The target is fibrinogen-like protein A from the feather star Antedon mediterranea, or possibly one domain of it.

Target sequence: MRDCGDILQYNPSANGGEYVIQPGDGEPEITVYCDMREDGGWMVIQRRQDGSVDFYRNWKKYKEGFGNVNTEFWLGNEQINRLTADGEFELLIEMTDHLNVMKIARYSLFRIGTEDSNYVLTISGYTATLETKVFPASCVNGSCLSQLQWRLVRPHTRHQQ

The starting design is a 63-residue minibinder: LSELDLSPVHLSDDEKKYPPGPLVSVEDEDGNIVRVRLVLVENSDGKIKLSYEEIDDDDDDDD

Predicted structure:
């Protein structure tokens, strides 16, 4: 299985959680969090939800990744390079703000280069949407916690609803 | 001059609305690879977009 989309195609009843994938680059397997949705299987590369993890980290930490894939984390530039090196990936950034407005930025092409390139970003195809959720996000002291995810998918494995 | 999906920004601490983004590099208009911090910014219509801030290399990172 190369990504979360392959896992969901193989097992349409797969739940969200941790999965082991092989990107097909001949290197060791990667553990990723799959967000299994009606429109496909998405690999989560960043999550923010409660401020439990410090994101003011240095270059080495962003290279290696940090945090916990079940709570707050950055997957790591090296792992993301391996995920995006072969094929084309769409990036979706999803955030619910303190007013329960869901904000989505979508990029139809996302890639992070090798360490030798200093993890150079390739990104294009920007679109964005706003939605107001019917159900409130988590709120504390008159403010909702921002929920933020960065997710990747191969477009050919995404189901249009 | 081409329009980029990703544009530089400079935000003071008081102007930052969203959590810090990741450290990566971008290729600038001159073809130079520069280290940046990605940041989320909000357009006037309330939609979010990625931007970036260049990181100063004068202070080496201590690991």
């Amino acid at each position: 299985m190369r990504d979360c989309g392959d896992i969901l195609q193989y097992n349409p009843s797969a739940n969200g959680g941790e999965y082991v994938i092989q990107p097909g680059d001949g290197e060791p397997e990667i553990t990723v969090y799959c967000d299994m949705r009606e429109d496909g299987g998405w690999m989560v590369i960043q999550r923010r939800q409660d401020g439990s993890v410090d994101f003011y980290r240095n270059w080495k930490k962003y290279k290696e990744g940090f945090g916990n894939v079940n709570t707050e984390f950055w997957l790591g530039n090296e792992q993301i390079n391996r995920l995006t090196a072969d094929g084309e990936f769409e990036l979706l950034i999803e955030m619910t703000d303190h007013l329960n407005v869901m904000k989505i930025a979508r990029y139809s092409l996302f890639r992070i280069g090798t360490e030798d390139s200093n993890y150079v970003l390739t990104i294009s195809g920007y679109t964005a949407t706003l939605e107001t959720k019917v159900f409130p996000a988590s709120c504390v002291n008159g403010s909702c916690l921002s929920q933020l995810q960065w997710r990747l998918v191969r477009p050919h494995t995404r189901h249009q609803q | 001059l081409s329009e980029l999906d990703l544009s530089p920004v400079h935000l003071s601490d008081d102007e930052k609305k969203y959590p810090p983004g990741p450290l990566v590099s971008v290729e600038d208009e001159d073809g130079n690879i520069v280290r940046v911090r990605l940041v989320l910014v909000e357009n006037s219509d309330g939609k979010i977009k990625l931007s970036y801030e260049e990181i100063d290399d004068d202070d080496d990172d201590d690991d």

The site combines aromatic side chains such as Trp59, Tyr62, Trp74 and Trp150, aliphatic ones such as Ile93, Leu121 and Ile123, and the positive charges of Arg48 and Lys103. The binder meets it with four strands and several loops. Nothing here has been made or tested, so every structure and binding effect is a prediction. Each mutant is built on the best design so far, the incumbent, and compared with it.

## Mutant 1: positions 19 and 25

Do P19D and S25A damage binding? They don't; predicted binding is stable, and the starting design remains the incumbent. In the binder's first strand, Asp19 forms a salt bridge with target Arg48, where proline only packed. In the second, Ala25 loses serine's hydrogen bond to the backbone of target Asn118 but keeps its backbone pairing with target Tyr119 and Leu121. Gains and losses may cancel.

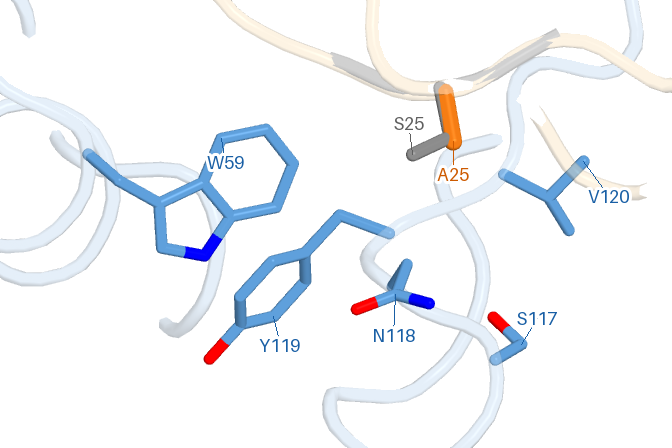
S25A beside target Trp59, Asn118 and Tyr119, with the old side chain gray, the new one orange and target residues blue. Each close-up shows one of several predicted models, with close polar atoms joined by dashes; the text follows the consensus of the predictions, so the two can differ.

## Mutant 2: positions 45 and 63

How does the D45E and D63G mutant compare with the incumbent? It is predicted to bind about as well, and is set aside. Both positions lie in binder loops. Residue 45 only grazes target Leu130 in either form, and residue 63 has no lasting contact before or after.

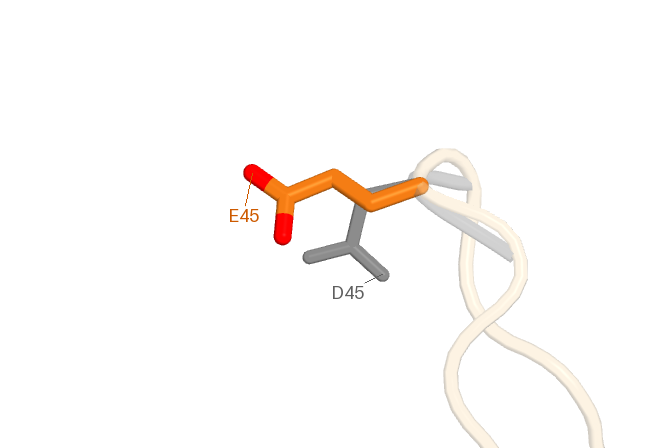
D45E, with no target residue near enough to be drawn.

## Mutant 3: positions 6 and 23

What would you expect from L6F with L23I? Expect roughly unchanged binding, so the incumbent stays. The larger Phe6, in a binder loop, reaches target Leu121 as well as Ile123. On the second strand, Ile23 drops target Asn58 but still lies against Trp59 and Tyr62. Both replacements remain hydrophobic, which suits these neighbors.

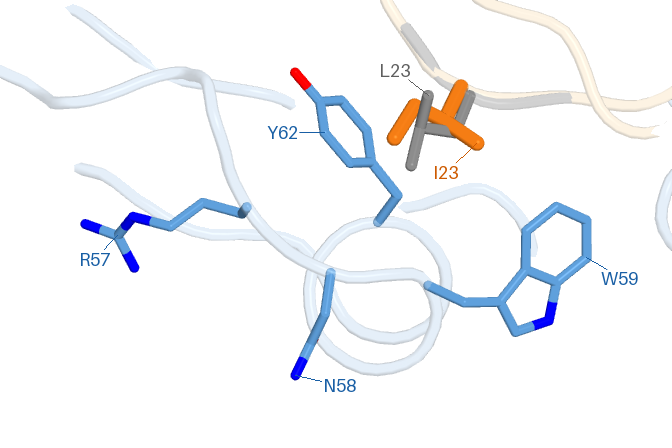
L23I beside target Asn58, Trp59 and Tyr62.

## Mutant 4: positions 27 and 50

Could E27D and L50I boost affinity? No, predicted binding stays level, and neither is kept. Binder residue 27 merely brushes target Val120 with either acid. In the fourth strand, Ile50 meets target Ile93, Tyr107 and Trp150 just as leucine does, suggesting that this hydrophobic patch accepts either shape.

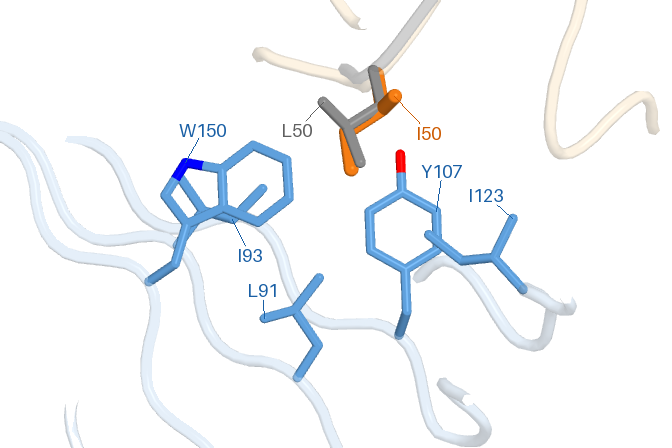
L50I among target Ile93, Tyr107 and Trp150.

## Mutant 5: positions 20 and 25

Is the P20A and S25A mutant the better binder? Yes, it is predicted better and becomes the incumbent. Ala20, in a binder loop, keeps proline's contacts with target Arg48, Phe55 and Tyr56. Ala25 trades serine's hydrogen bond for added packing against target Val120, while binder Arg35 gains a hydrogen bond to target Asn118. Removing the proline ring may let the loop settle, but S25A has only been tried with other mutations, so the credit stays shared.

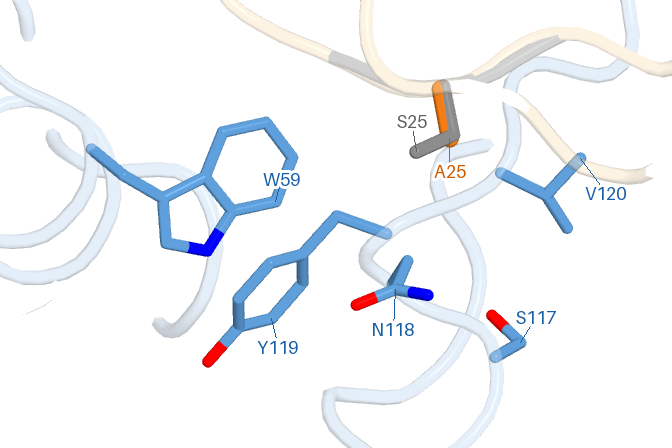
S25A beside target Asn118, Tyr119 and Val120.

## Mutant 6: positions 38 and 62

Do L38F and D62T damage binding? They do; predicted binding suffers, and both are dropped. Phe38, on the binder's third strand, touches target Leu121 and Trp150 as leucine does. In the binder's tail, Thr62 grazes target Lys60 but no longer Trp59. Binder Ala20 also loses target Phe55. The ring may be too bulky, or the lost negative charge near Lys60 may matter; the contacts don't decide.

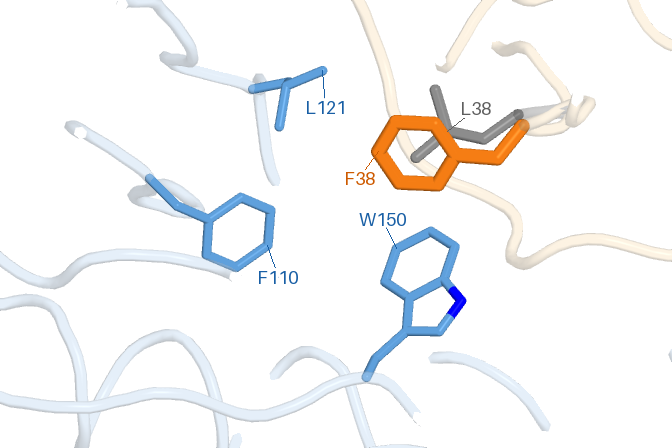
L38F beside target Phe110, Leu121 and Trp150.

## Mutant 7: positions 59 and 63

How does the D59E and D63N mutant compare with the incumbent? It is predicted to bind more tightly, and both mutations carry forward. The longer Glu59 keeps its backbone bond to target Trp59 and adds packing on target Tyr56. Asn63 forms a backbone hydrogen bond with target Asn58, which aspartate hardly reached. Together they may secure the binder's acidic tail.

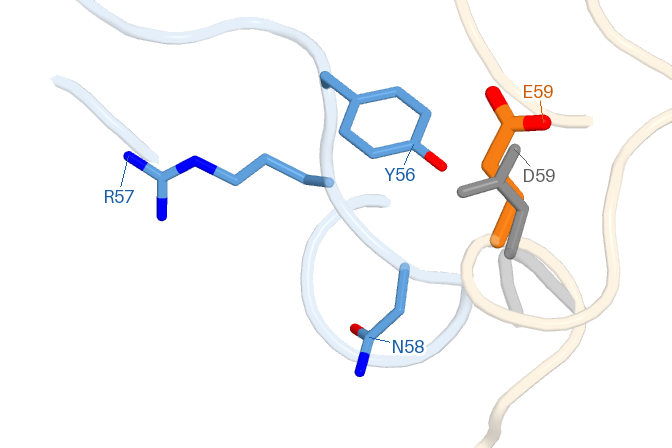
D59E beside target Tyr56, Arg57 and Asn58.

## Mutant 8: positions 25 and 40

What would you expect from A25W with L40M? Expect much weaker binding, so the incumbent stands. Trp25 leans on target Trp59 and loses alanine's backbone bonds to target Asn118 and Tyr119, while nearby binder Leu23 loses its bond to target Asn77. On the third strand, Met40 keeps target Ile93 but loses Leu148. A plausible reading is that tryptophan pries the second strand away where serine and alanine fit, though methionine may contribute.

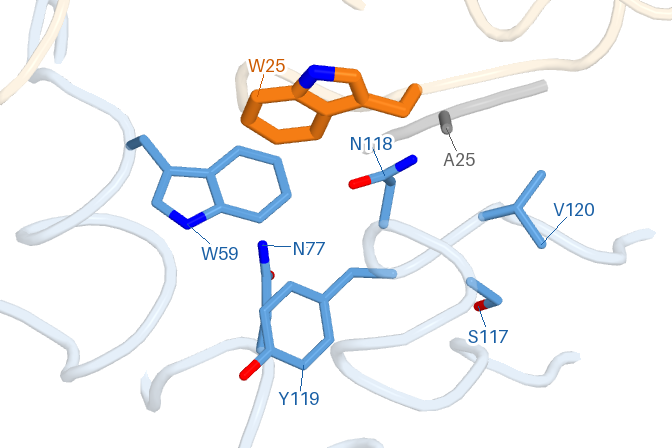
A25W beside target Trp59, Asn77, Asn118 and Tyr119.

## Mutant 9: positions 19 and 22

Could P19D and P22A boost affinity? Yes, the prediction improves, and this mutant becomes the incumbent. Asp19 replaces a backbone hydrogen bond to target Arg48 with a salt bridge. In the adjoining loop, Ala22 gives up target Tyr62 but stays against Trp74 and Trp150, and binder Ala20 gains a backbone bond to target Trp150. P19D brought no net gain in mutant 1, so the benefit may come from P22A or from the combination in a loop now free of proline.

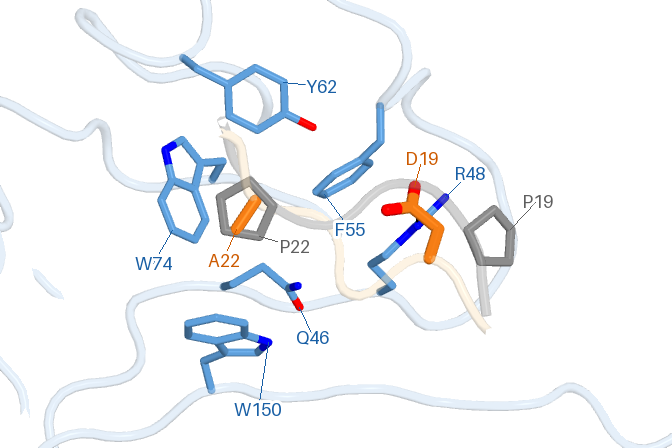
P22A and P19D with target Arg48, Tyr62, Trp74 and Trp150.

## Mutant 10: positions 49 and 56

Is the K49R and D56T mutant the better binder? No, it is predicted comparable and is not kept. Arg49, on the fourth strand, rests against target Tyr126 as lysine does, both offering a long, positively charged side chain. In the tail, Thr56 preserves aspartate's hydrogen bond to target Tyr56, though not its packing.

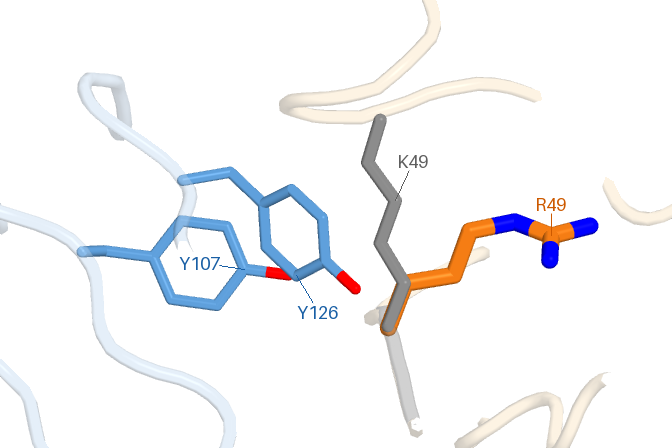
K49R beside target Tyr107 and Tyr126.

## Mutant 11: positions 23 and 45

Do L23M and D45N damage binding? They don't; computed binding holds steady, and the incumbent stays. Binder Met23 retains leucine's packing on target Trp59 and Tyr62 and its backbone bond to target Asn77. Like isoleucine earlier, it apparently supplies enough nonpolar surface. Binder Asn45 just skims target Leu130, where aspartate makes no lasting contact.

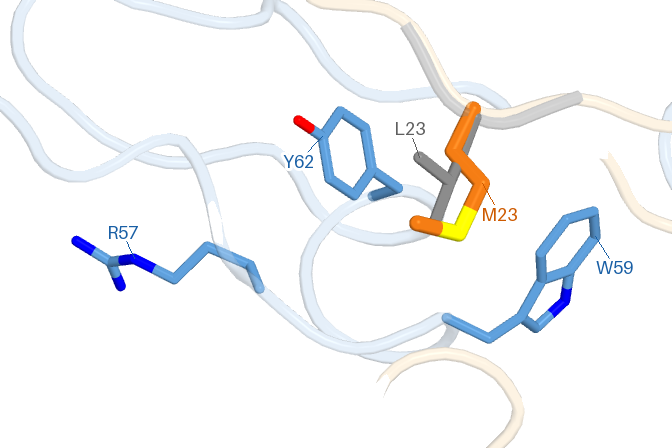
L23M beside target Arg57, Trp59 and Tyr62.

## Mutant 12: positions 22 and 48

How does the A22G and I48V mutant compare with the incumbent? It is predicted to bind about equally, and is set aside. Binder Gly22 loses alanine's packing on target Trp74 and Trp150. On the fourth strand, Val48 loses target Met95, Ile104 and Ala105, keeping Lys103 and the backbone bond to Tyr126. The contacts don't explain why shedding this packing costs so little.

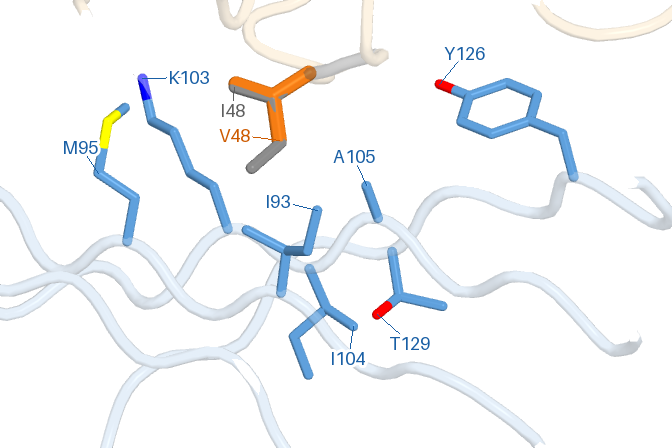
I48V beside target Met95, Lys103, Ala105 and Tyr126.

## Mutant 13: positions 4 and 38

What would you expect from L4V with L38R? Expect far weaker binding; both are discarded. Binder residue 4, in a loop, has only marginal contact in either form. Binder Arg38 keeps target Trp150 but loses Leu121, and binder Ala20 and Ala22 both lose their hold on that tryptophan. Putting a charge into a hydrophobic patch is the likelier cause, although it is not tested alone.

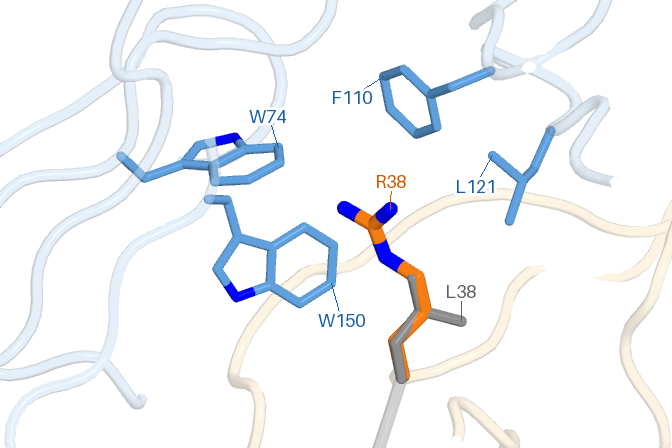
L38R among target Trp74, Phe110, Leu121 and Trp150.

## Mutant 14: positions 40 and 58

Could L40R and D58A boost affinity? No, predicted binding falls sharply, and the incumbent stays. Binder Arg40 leaves target Ile93 for Met95 and Leu148, nonpolar residues that cannot offset its charge. The salt bridge from binder Asp19 to target Arg48 also disappears. In the tail, Ala58 forfeits only faint contacts with target Tyr56 and Asn58, so suspicion falls mainly on the arginine.

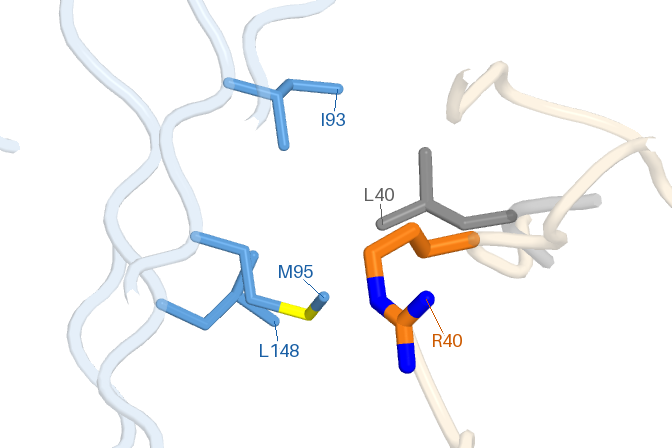
L40R beside target Ile93, Met95 and Leu148.

## Mutant 15: positions 45 and 46

Is the D45H and G46Q mutant the better binder? No, it is predicted far worse and is dropped. Binder His45 only brushes target Leu130. At the start of the fourth strand, Gln46 packs against target Lys103 and Leu130 but loses glycine's backbone bond to Lys103. Position 45 has tolerated glutamate and asparagine, so the trouble may be at 46, where glycine could allow a backbone shape that glutamine resists.

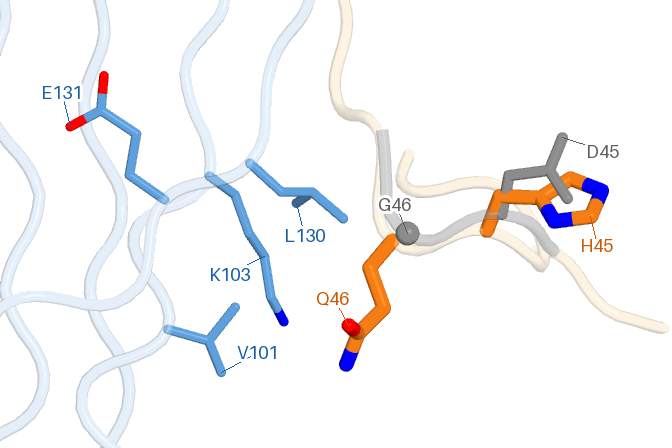
G46Q and D45H beside target Val101, Lys103 and Leu130.

## Mutant 16: positions 5 and 35

Do D5S and R35M damage binding? They do; predicted binding suffers badly, and neither is kept. In the binder's opening loop, Ser5 loses aspartate's backbone bond to target Ile123 and its packing on Ser124. On the third strand, Met35 still lies against target Trp59 but cannot supply arginine's hydrogen bond to target Asn118. Either lost anchor could account for the decline.

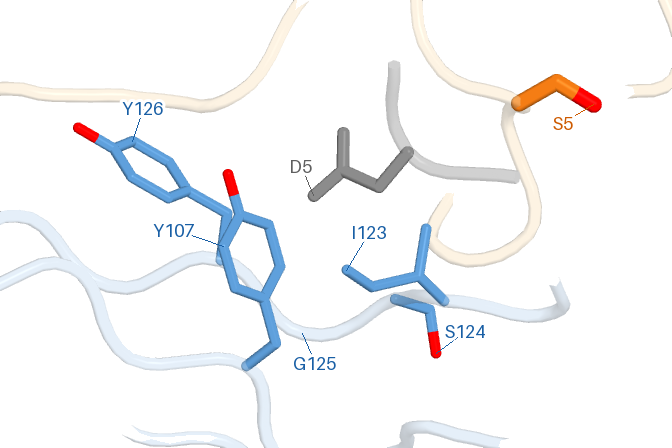
D5S beside target Ile123, Ser124, Gly125 and Tyr126.

## Mutant 17: positions 21 and 56

How does the G21H and D56Y mutant compare with the incumbent? Its predicted binding is much the same, so the incumbent remains. Where glycine makes only glancing loop contacts, binder His21 hydrogen bonds to target Gln46 and Arg48 and packs on Phe55, but binder Asp19 loses its salt bridge. Binder Tyr56 packs on target Tyr56 without aspartate's hydrogen bond. The new interactions seem to replace old ones rather than add to them.

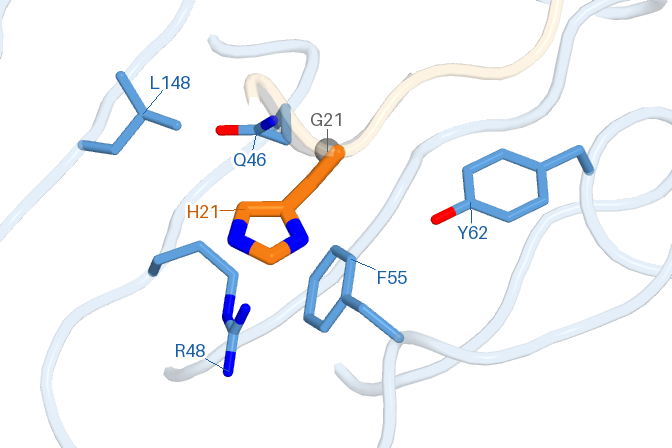
G21H beside target Gln46, Arg48 and Phe55.

## Mutant 18: positions 24 and 49

What would you expect from V24H with K49M? Expect much weaker binding, so neither carries forward. On the second strand, His24 keeps target Ile112 but exchanges Leu121 for Trp74, and neighboring binder Ala25 loses its backbone bond to target Tyr119. Binder Met49 still packs on target Tyr126. A larger, polar ring probably fits valine's hydrophobic spot poorly, though losing lysine's charge could also matter.

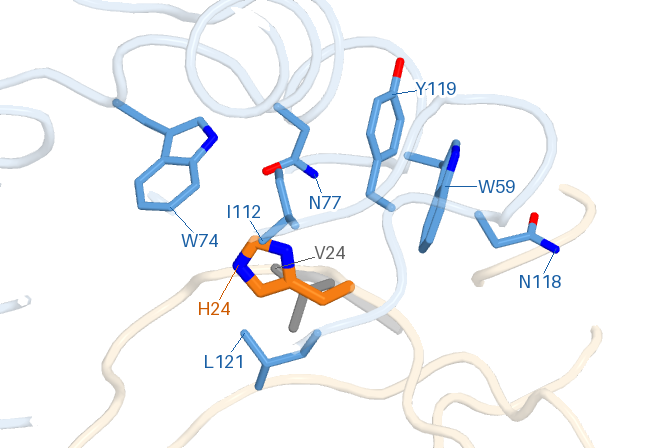
V24H among target Trp74, Ile112, Tyr119 and Leu121.

## What the target wants

The best design is mutant 9, which carries P19D, P20A, P22A, S25A, D59E and D63N. It is predicted to bind far better than the starting design, with a confidently modelled interface.

Final sequence: LSELDLSPVHLSDDEKKYDAGALVAVEDEDGNIVRVRLVLVENSDGKIKLSYEEIDDDEDDDN

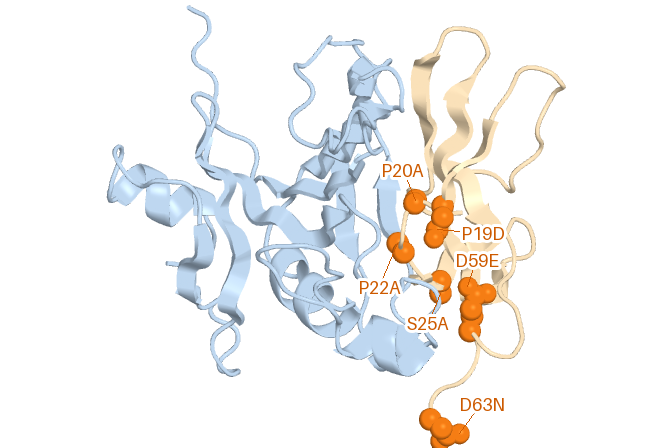
The final complex, with the target pale blue, the binder pale orange and side chains that differ from the start as orange spheres.

The predictions favor a hydrophobic center of moderately sized binder side chains: Val24 against target Ile112 and Leu121, Leu38 against Leu121 and Trp150, and Leu40 and Leu50 against Ile93. Binder position 23 accepts leucine, isoleucine or methionine beside target Trp59 and Tyr62, and positions 48 and 50 tolerate modest aliphatic swaps.

They also favor small residues at binder positions 20, 22 and 25, with Ala25 pairing its backbone to target Tyr119 and Leu121, and glycine at 46. Polar anchors complete the interface: binder Asp19 with target Arg48, Glu42 with Lys103, Arg35 with Asn118 and Asp5 with the Ile123 backbone, plus a tail whose Glu59 and Asn63 lie along target Tyr56, Asn58 and Trp59.

Because the mutations come in pairs, blame for any single one remains an inference. Still, the predictions argue against arginine at binder positions 38 or 40, rings at 24, 25 or 38, replacing Gly46, and giving up Asp5 and Arg35 together.